# A nanobody at the helical face of a PIN domain

A lone tyrosine stood among the leucines, valines and isoleucines of a largely helical site on the target, a PIN domain-containing protein from Nostocales. A series of nanobody mutants was compared against this site.

Target sequence: MTAILDISFLVATVDIKDENYGRILDVIVDSKEVLVLPTTVLPEVCHLLASRLGYPTTKQVLTELAHSNVIIEGIDKTDLKRVTEILDQYTDSKLNFVDATIVAIAERMNITKIFTLNKPIFSIISPQHCAGFEIFPE

Starting nanobody sequence: ELQLVESGGGLVQAGGSLTVSCAASGRTDSRQILGWSRQAPGKERELVAVIQDSGETWYADTVKGRFTISRDNAKNTLYLQMNSLKPEDTAMYYCAALYLLGGTLTYWGQGTQVTVSG

This is the structural model for those sequences.
């Protein structure tokens, strides 16, 4: 029903030169999911879009998000406490702050699907609310 | 409301060529991503080609080098030129308008049948 949209997936949806473009499109075309976009994802998305595709594309993506039914979800102090626990638990992985905010939001919103190209990071996580994340594309 | 009508399907011998078209009518955004998908009997739908507003294209590996997607903005029409057709290309072909990040519904037409005989 819902899925979290990560940096790598979002950027790949607009970058036709991305080697994963076809796999990304297959997920979107077949999906009926309502998307949740953590606000913590946006700074790096905007940076990557501007550097790779330019300002007009970046503006268009933000305009589309603003007029969409995508849920824009922020973090609070309770989320930050959970994030610090996640970072501590996965110290030996490449899991970063933004990844941890995705996990924290997924846990409190009861979301099990993550749209990301970073499967290695999310496949090792044992979230509190389910047996493991469903990661798309495969 | 956007409406999509596919046409141009038919029976073609293996190795032959065929062009299918998709006329779009109603309200369209010039920033739409347009594409073609296909579904063979008993198989899942497969996205085969996409064209962006910029004119940049993407093709599935199964059709790369044989199929060419194009558009005529003046006629608001999408085309798929299919060359070197194989029996495996037999499917119902659908055009779609895609709004990737807006949560907008992906529209599929009613389809046009392409049958490739060996």
């Amino acid at each position: 029903m819902t899925a979290i949209l990560d940096i790598s997936f979002l950027v790949a949806t607009v970058d036709i030169k991305d080697e994963n473009y076809g796999r990304i499109l297959d997920v979107i075309v077949d999906s009926k999911e309502v998307l949740v976009l953590p606000t913590t994802v946006l700074p790096e998305v905007c940076h990557l879009l501007a550097s790779r595709l330019g300002y007009p594309t970046t503006k268009q993506v933000l305009t589309e998000l603003a007029h969409s039914n995508v849920i824009i979800e922020g973090i609070d102090k309770t989320d930050l406490k959970r994030v610090t626990e996640i970072l501590d638990q996965y110290t030996d992985s490449k899991l970063n702050f933004v990844d941890a905010t995705i996990v924290a939001i997924a846990e409190r919103m009861n979301i099990t699907k993550i749209f990301t190209l970073n499967k290695p990071i999310f496949s090792i996580i044992s979230p509190q609310h389910c047996a493991g994340f469903e990661i798309f594309p495969e | 409301e956007l409406q999509l009508v596919e046409s141009g399907g038919g029976l073609v011998q293996a190795g032959g060529s065929l062009t299918v078209s998709c006329a779009a009518s109603g309200r369209t955004d010039s920033r739409q991503i347009l594409g073609w998908s296909r579904q063979a009997p008993g198989k899942e739908r497969e996205l085969v080609a996409v064209i962006q507003d910029s004119g940049e294209t993407w093709y599935a590996d199964t059709v790369k080098g044989r199929f060419t997607i194009s558009r005529d903005n003046a006629k608001n029409t999408l085309y798929l030129q299919m060359n070197s057709l194989k029996p495996e290309d037999t499917a119902m072909y659908y055009c779609a308008a895609l709004y990737l990040l807006g949560g907008t519904l992906t529209y599929w037409g009613q389809g046009t049948q392409v049958t490739v005989s060996g």

Structures and outcomes alike were computed, so every effect on binding was a plausible estimate and not a measurement. Residues were numbered sequentially along each chain, without an antibody numbering scheme.

In the starting complex, that tyrosine, target Y21, formed a hydrogen bond with binder Q52 and lay against binder W58, both in CDR2. Binder L47 and V50 covered target L25, while the CDR3 leucines L98, L100 and L101 spread over target L10, T13, L25, I28 and V29. Each mutant was built on, and compared with, the best design so far, called the reference.

## 1. T57A+L101Y

Binder T57, in CDR2, only grazed target I16, and L101 rested on target L10. The mutant ranked better than the start and became the reference. A57 remained marginal, whereas Y101 kept L10, added target V61, E64 and L65, and hydrogen-bonded to target T13. The larger ring probably helped by spanning these helical residues, although neither mutation was tested alone.

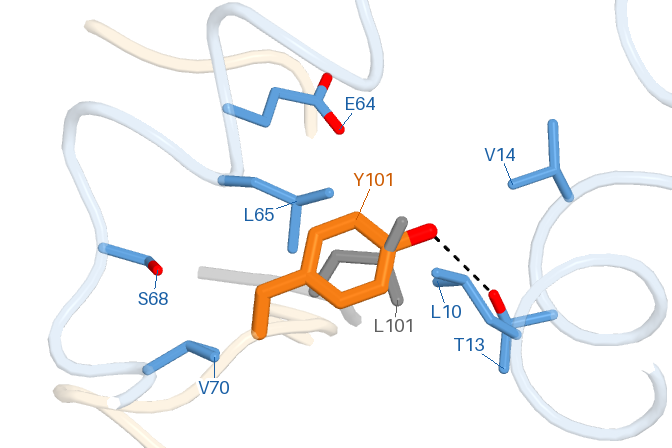
Binder L101Y among target L10, T13, E64 and L65, with the old side chain gray, the new one orange and target residues blue. These views use one predicted model apiece and draw its polar contacts as dashes; some don't hold up in repeat predictions, and the text doesn't count them.

## 2. Q52L+L98F

Binder Q52 lay against target I16, and L98 against target V29. This pair was predicted to bind far better and was carried forward. L52 stayed on I16, while F98 covered target L25, I28 and V29. Hydrogen bonds also appeared between the binder's L47 backbone and target D26, its G102 backbone and target N69, and its T106 and the target's V29 backbone. Fuller coverage of the nonpolar helix face was a likely contributor, though the share of each mutation was unknown.

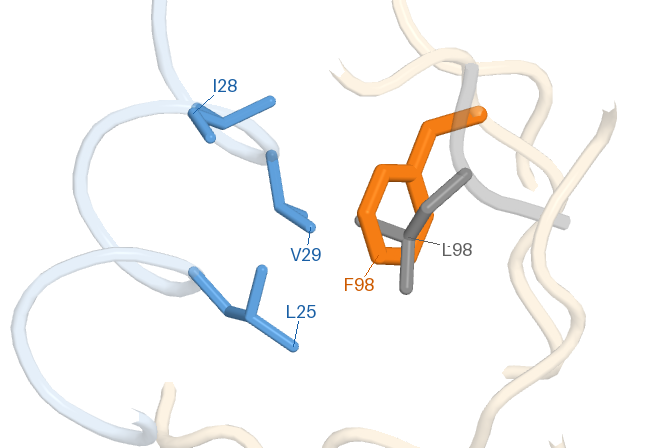
Binder L98F beside target L25, I28 and V29.

## 3. L100I+T106V

In CDR3, L100 touched target T13, and T106 both touched target V29 and bonded to its backbone. The mutant ranked worse and was set aside. I100 reached target T13 and I28, but V106 had no lasting contact. The bond from binder L47 to target D26 disappeared, as did the packing of binder Y101 against T13. Valine, lacking threonine's hydroxyl, may have suited position 106 less well.

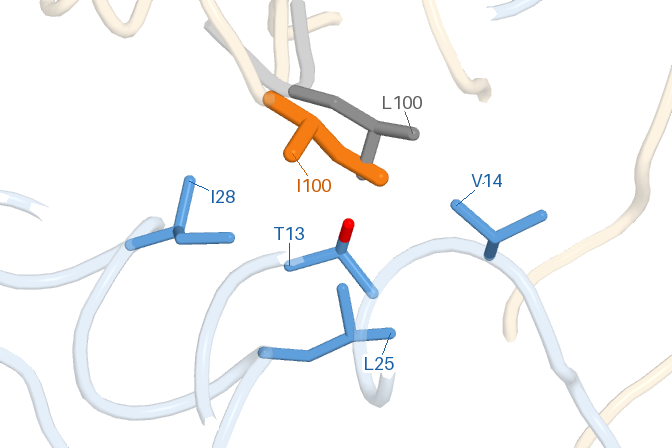
Binder L100I with target T13, V14, L25 and I28.

## 4. R31K+Y101A

R31, in CDR1, leaned on target H67, and binder Y101 occupied the pocket lined by target L10, T13, V61, E64 and L65. The change was computed to be strongly unfavorable, so the reference stood. K31 moved to target Q60. A101 still met V61, E64 and L65 and bonded to E64 through its backbone, but lost L10 and T13. The hydrogen bonds gained in mutant 2 also vanished. A methyl group probably left the pocket underfilled.

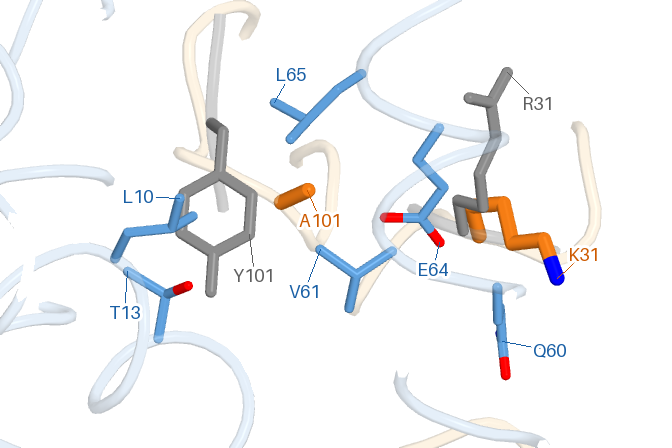
Binder Y101A and R31K near target L10, T13, Q60, V61, E64 and L65, with the old binder laid onto the new pose.

## 5. R31H+F98M

Binder R31 contacted target H67, while F98 spanned target L25, I28 and V29. Replacing both gave a mutant that ranked far lower and was dropped. H31 lay against target E64, M98 retained only V29, and binder L47 lost its bond to target D26. A flexible chain seemed to cover the helix less well than a flat ring, though losing the arginine may also have mattered.

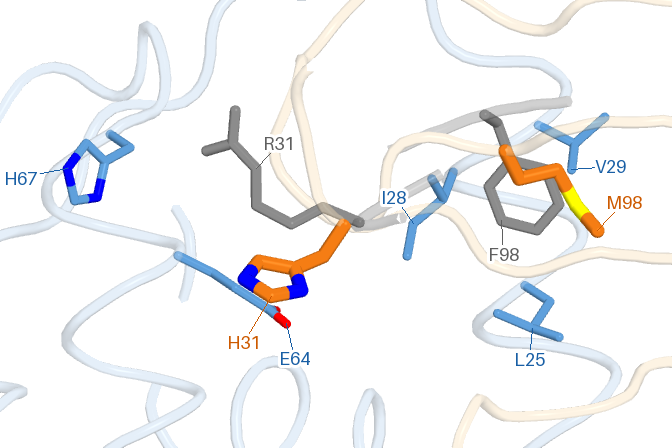
Binder F98M and R31H with target L25, I28, V29, E64 and H67.

## 6. Y101F+T104F

Binder Y101 was hydrogen-bonded to target T13 within its pocket, and T104, also in CDR3, brushed target S31 and N69. The ranking hardly moved, and the reference was retained. F101 kept the pocket contacts apart from T13, F104 settled against target K32, V34 and N69, and binder G102 lost its bond to N69. Either the ring mattered more than its hydroxyl, or the new packing offset a loss.

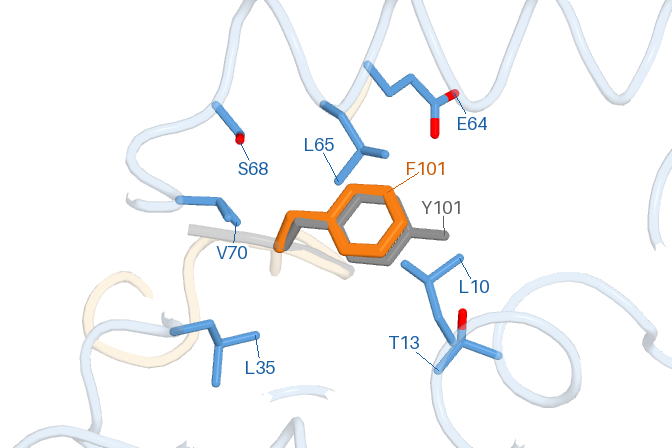
Binder Y101F among target L10, T13, E64 and L65.

## 7. L100H+T106Y

Binder L100 sat on target T13, and T106 bonded to the backbone of target V29. These mutations were predicted to destabilize the complex and were not kept. H100 touched target T13, V14 and E64, bonding to E64 and the T13 backbone. Y106 touched V29 without bonding, and binder L47 lost its bond to target D26. The new polar contacts may not have repaid the cost of shedding water.

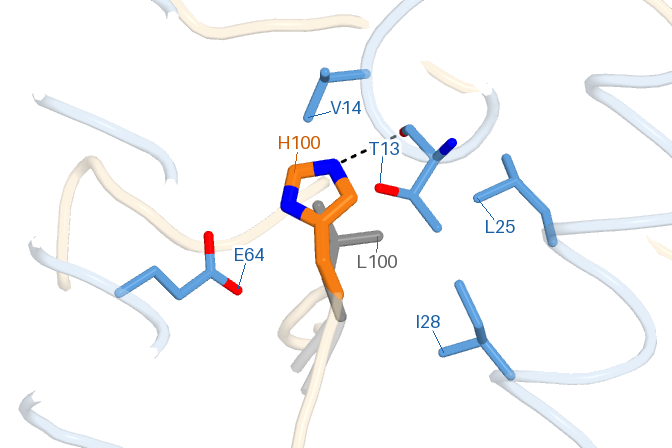
Binder L100H near target T13, V14 and E64.

## 8. G103T+L105K

In CDR3, G103 skimmed target K32 through L35 as well as N69, and L105 rested on target K32. The mutant ranked level with the reference, which stayed in place. T103 only brushed N69, and K105 found no steady partner. The leucine's contact with K32 therefore appeared dispensable.

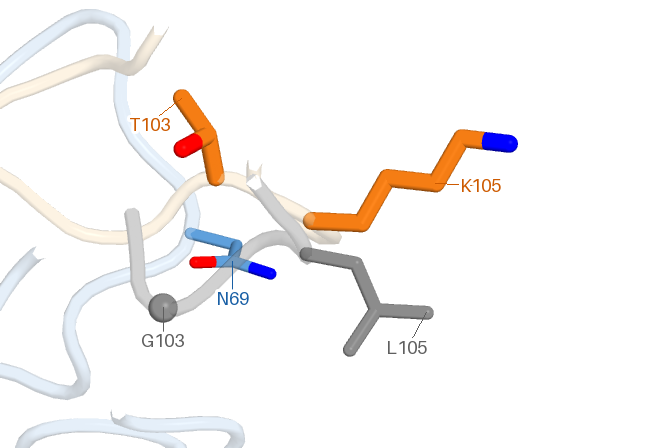
Binder G103T and L105K with target N69, the old binder laid onto the new pose.

## 9. L100I+L105Q

Binder L100 and L105 touched target T13 and K32, respectively. Predicted binding was essentially unchanged, and neither mutation was adopted. I100 again added target I28, while Q105 made no steady contact. As in mutant 3, binder L47 lost its bond to target D26 and binder Y101 its packing against T13. Because those losses were tolerated here, T106V became the likelier cause of the earlier decline.

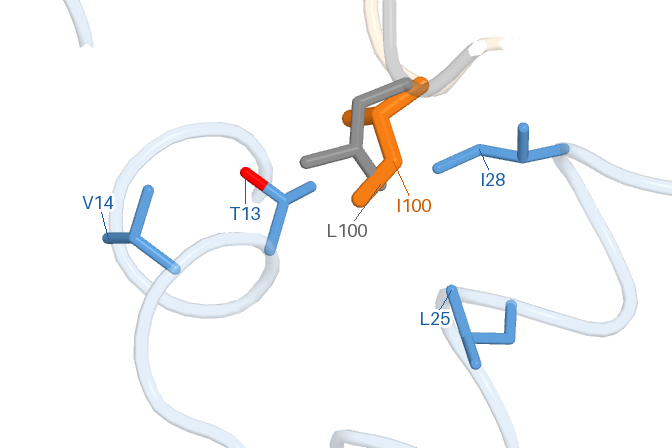
Binder L100I beside target T13, V14, L25 and I28.

## 10. W58I+G102E

Binder W58 covered target I16, Y21 and G22, and the backbone of G102, in CDR3, bonded to target N69. The mutant ranked far worse and was discarded. I58 held only Y21. E102 met target S68 and N69 and bonded to the N69 backbone, while binder T106 lost its bond to target V29. Removing the broad indole surface was a plausible cause, but the long glutamate could have contributed.

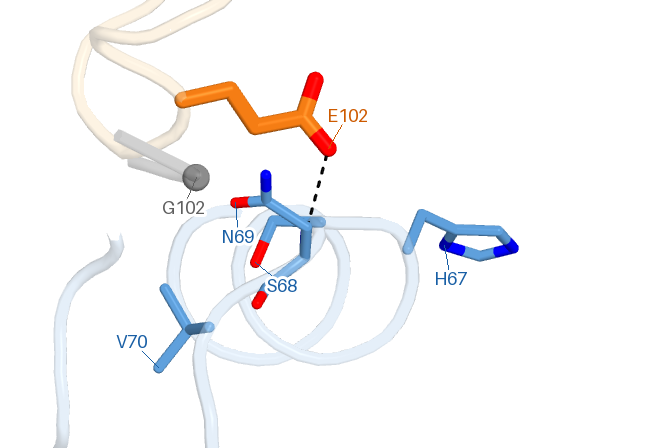
Binder G102E beside target H67, S68, N69 and V70.

## 11. D29N+G102N

Binder D29, in CDR1, had no steady target contact, whereas G102 bonded to target N69 through its backbone. The pair was computed to be neutral and left the reference unchanged. Binder N29 made no steady contact either, and N102 both touched and bonded to target N69. Binder T106 lost its bond to target V29, suggesting that neither this bond nor a glycine at 102 was essential.

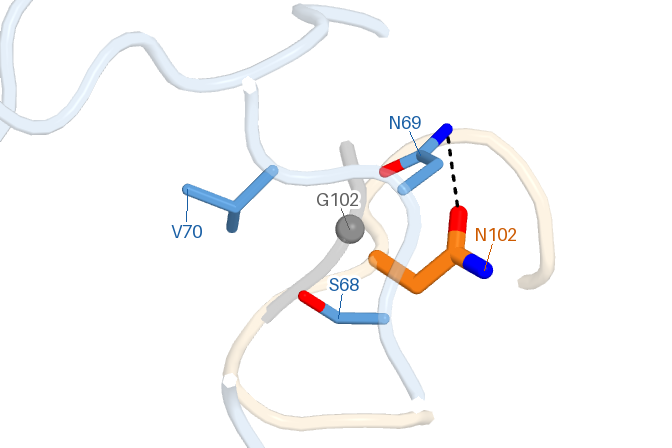
Binder G102N with target S68, N69 and V70.

## 12. W58Y+G102L

Binder W58 lay across target I16, Y21 and G22, and G102 was bonded to target N69. The mutant was predicted to bind far worse and was not retained. Y58 kept the same partners, but L102 met target L65 and V70, and the pose shifted. Binder Y99 and Y101 gained target E64 and V14, respectively, while binder V50 left target L25, F98 left target I28, and L47 lost its bond to target D26. The leucine may have drawn the nanobody out of register, although the smaller ring at 58 could also have loosened it.

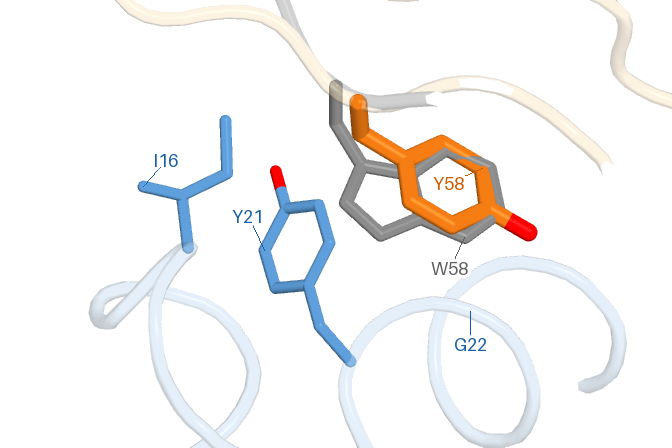
Binder W58Y over target I16, Y21 and G22.

## 13. Y101A+L105D

Binder Y101 bridged from target L10 and T13 to V61, E64 and L65, and binder L105 touched target K32. The mutant ranked far lower, leaving the reference in place. A101 retained only L65, and D105 had no stable partner. Binder L100 gained target V14 and a backbone bond to T13, while G102 lost its bond to target N69. Since other replacements at 105 had been tolerated, the missing ring was the likelier explanation.

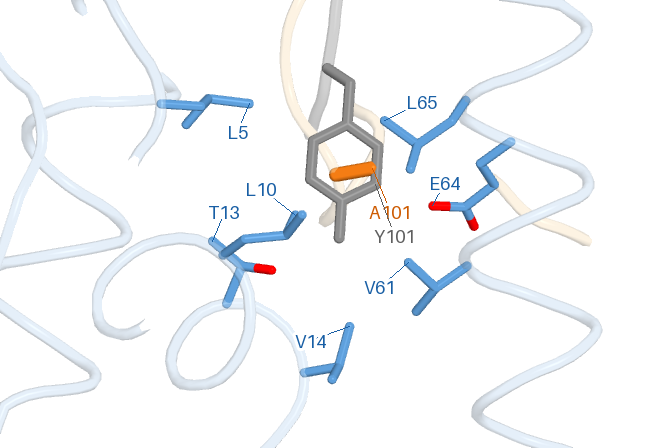
Binder Y101A among target L10, T13, V61, E64 and L65.

## 14. G102D+G103T

Of these adjacent binder glycines, G102 bonded to target N69, and G103 lightly touched target K32 through L35 and N69. The mutant ranked higher and became the new reference. D102 lay against target S68 and bonded to the N69 backbone. T103 nestled against target I28, S31 and L35 and bonded to the backbone of target E33, while binder T106 lost its bond to target V29. T103 had made none of these contacts in mutant 8, so its fit probably depended on its neighbors.

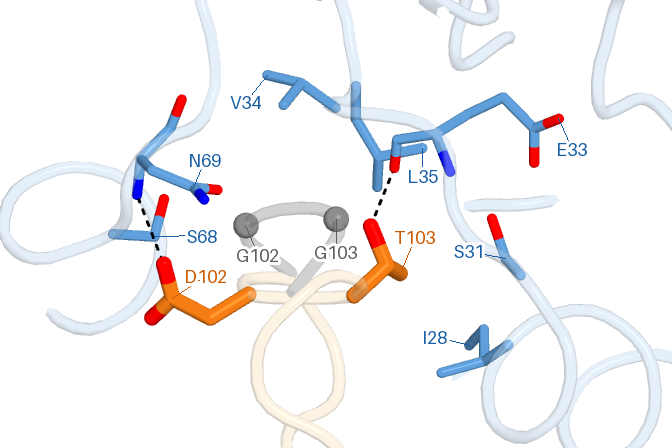
Binder G102D and G103T with target I28, S31, E33, L35, S68 and N69.

## 15. A57F+L100F

Binder A57 grazed target I16, and L100 contacted target T13. The mutant ranked about the same and was not carried forward. F57 remained peripheral, while F100 added target Y21. Binder L52 also reached Y21 and W58 reached target L25, but binder E56 left I16 and binder D53 approached the like charge of target E64. Gains and penalties may have cancelled.

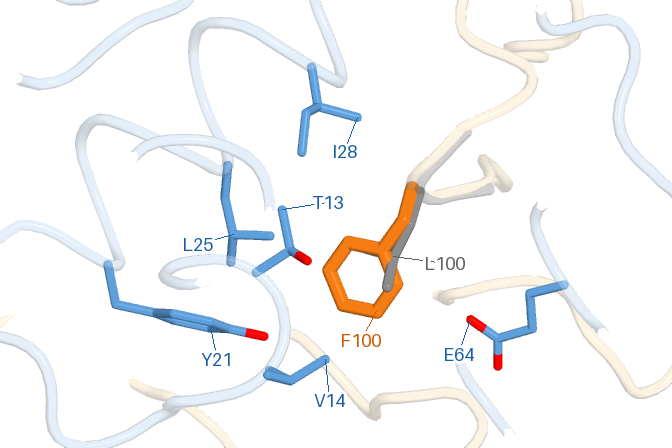
Binder L100F near target T13, Y21, L25 and E64.

## 16. E56W+Y101T

E56, in CDR2, rested on target I16, and binder Y101 filled its pocket beside target T13. The pair was predicted to destabilize the complex greatly and was rejected. W56 kept I16, but T101 only skimmed target L35, L65 and S68 through V70. Binder W58 lost I16, and L47 its bond to target D26. Threonine was probably too short for the pocket, and the added tryptophan may have crowded W58.

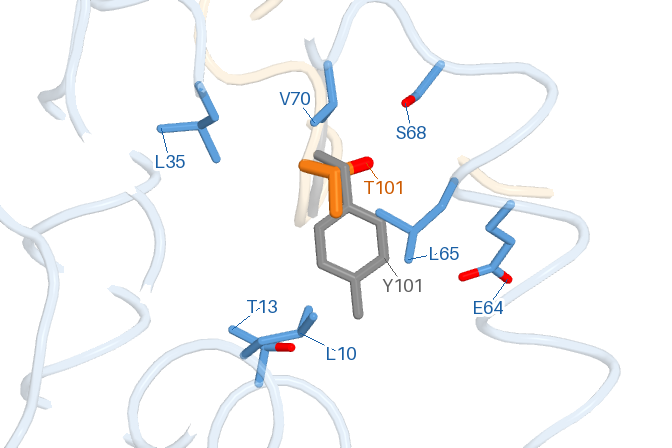
Binder Y101T among target L10, T13, L35, E64, L65, S68 and V70.

## 17. E56L+T104Q

Binder E56 touched target I16, while T104 now lay against target V34 and bonded to target N69. No appreciable change in binding was predicted, and the reference held. L56 kept I16, and Q104 ran along target K32, E33 and V34, bonding to the K32 backbone. Both positions seemed able to trade one set of contacts for another.

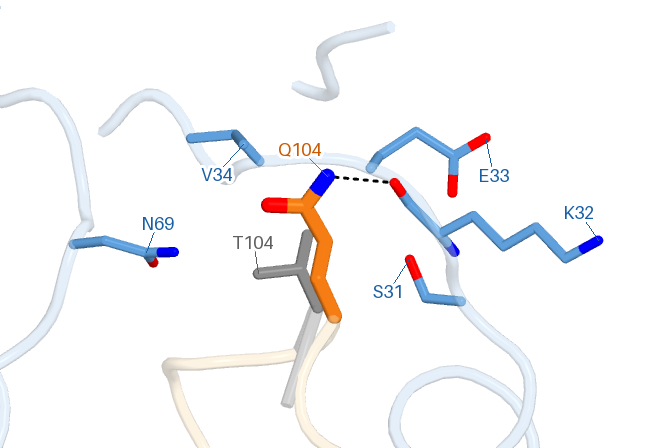
Binder T104Q beside target K32, E33, V34 and N69.

## 18. V50T+Y101R

V50, in CDR2, sat on target L25, and binder Y101 contacted target L10, T13, V61, E64 and L65. These mutations were computed to be highly unfavorable and were not adopted. T50 still touched L25. R101 kept L10, V61 and a bond to T13 and formed a salt bridge with E64, but lost L65, and binder L47 lost its bond to target D26. Placing polar groups against nonpolar surfaces, at either position, probably cost more than the salt bridge returned.

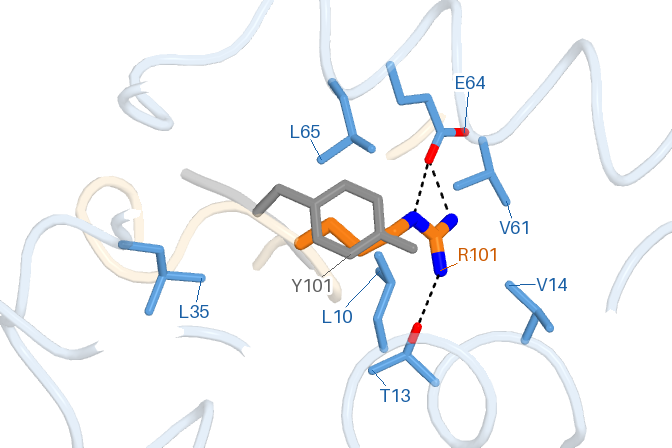
Binder Y101R among target L10, T13, V61, E64 and L65.

## What the predictions favored

The best design was mutant 14, which carried Q52L+T57A+L98F+L101Y+G102D+G103T relative to the start. It ranked far better than the starting nanobody, and its interface was predicted with confidence.

Final nanobody sequence: ELQLVESGGGLVQAGGSLTVSCAASGRTDSRQILGWSRQAPGKERELVAVILDSGEAWYADTVKGRFTISRDNAKNTLYLQMNSLKPEDTAMYYCAAFYLYDTTLTYWGQGTQVTVSG

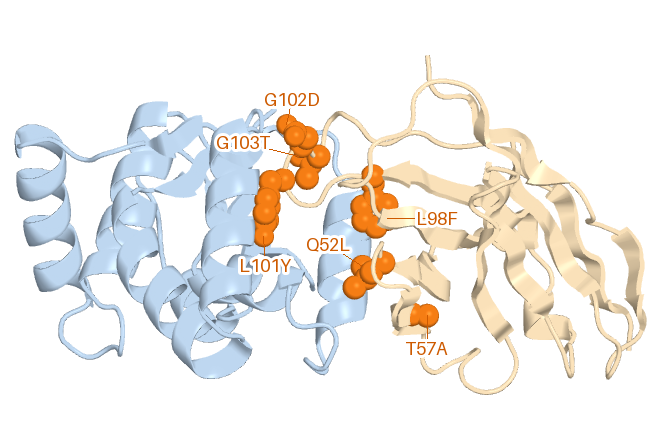
The whole final complex, with the target pale blue, the binder pale orange and the side chains that differ from the start as orange spheres.

The predictions favored broad aromatic side chains on the target's nonpolar surfaces: binder W58 over target I16, Y21 and G22, binder F98 across target L25, I28 and V29, and binder Y101 among target L10, T13, V61, E64 and L65. Phenylalanine was also tolerated at 101. Around these anchors, binder V50 and framework L47 covered target L25, framework W108 met target V29, and framework R45 formed a salt bridge with target D30.

Beside the target's loops, compact polar residues were favored, with binder D102 and T103 together bonding to the target backbone at N69 and E33. Binder positions 56, 57, 104 and 105 accepted varied side chains, and 100 accepted other hydrophobic ones, without predicted gain.

Because mutations came in pairs, individual preferences remained inferences. The patterns to avoid were a small or charged residue at binder position 101 and a smaller side chain at 58 or 98. Mutants that replaced binder R31, V50 or T106, or put glutamate or leucine at 102, also ranked lower, though always alongside another suspect change. Overall, the predictions favored keeping the aromatic anchors seated and adding short hydrogen-bonding side chains around them.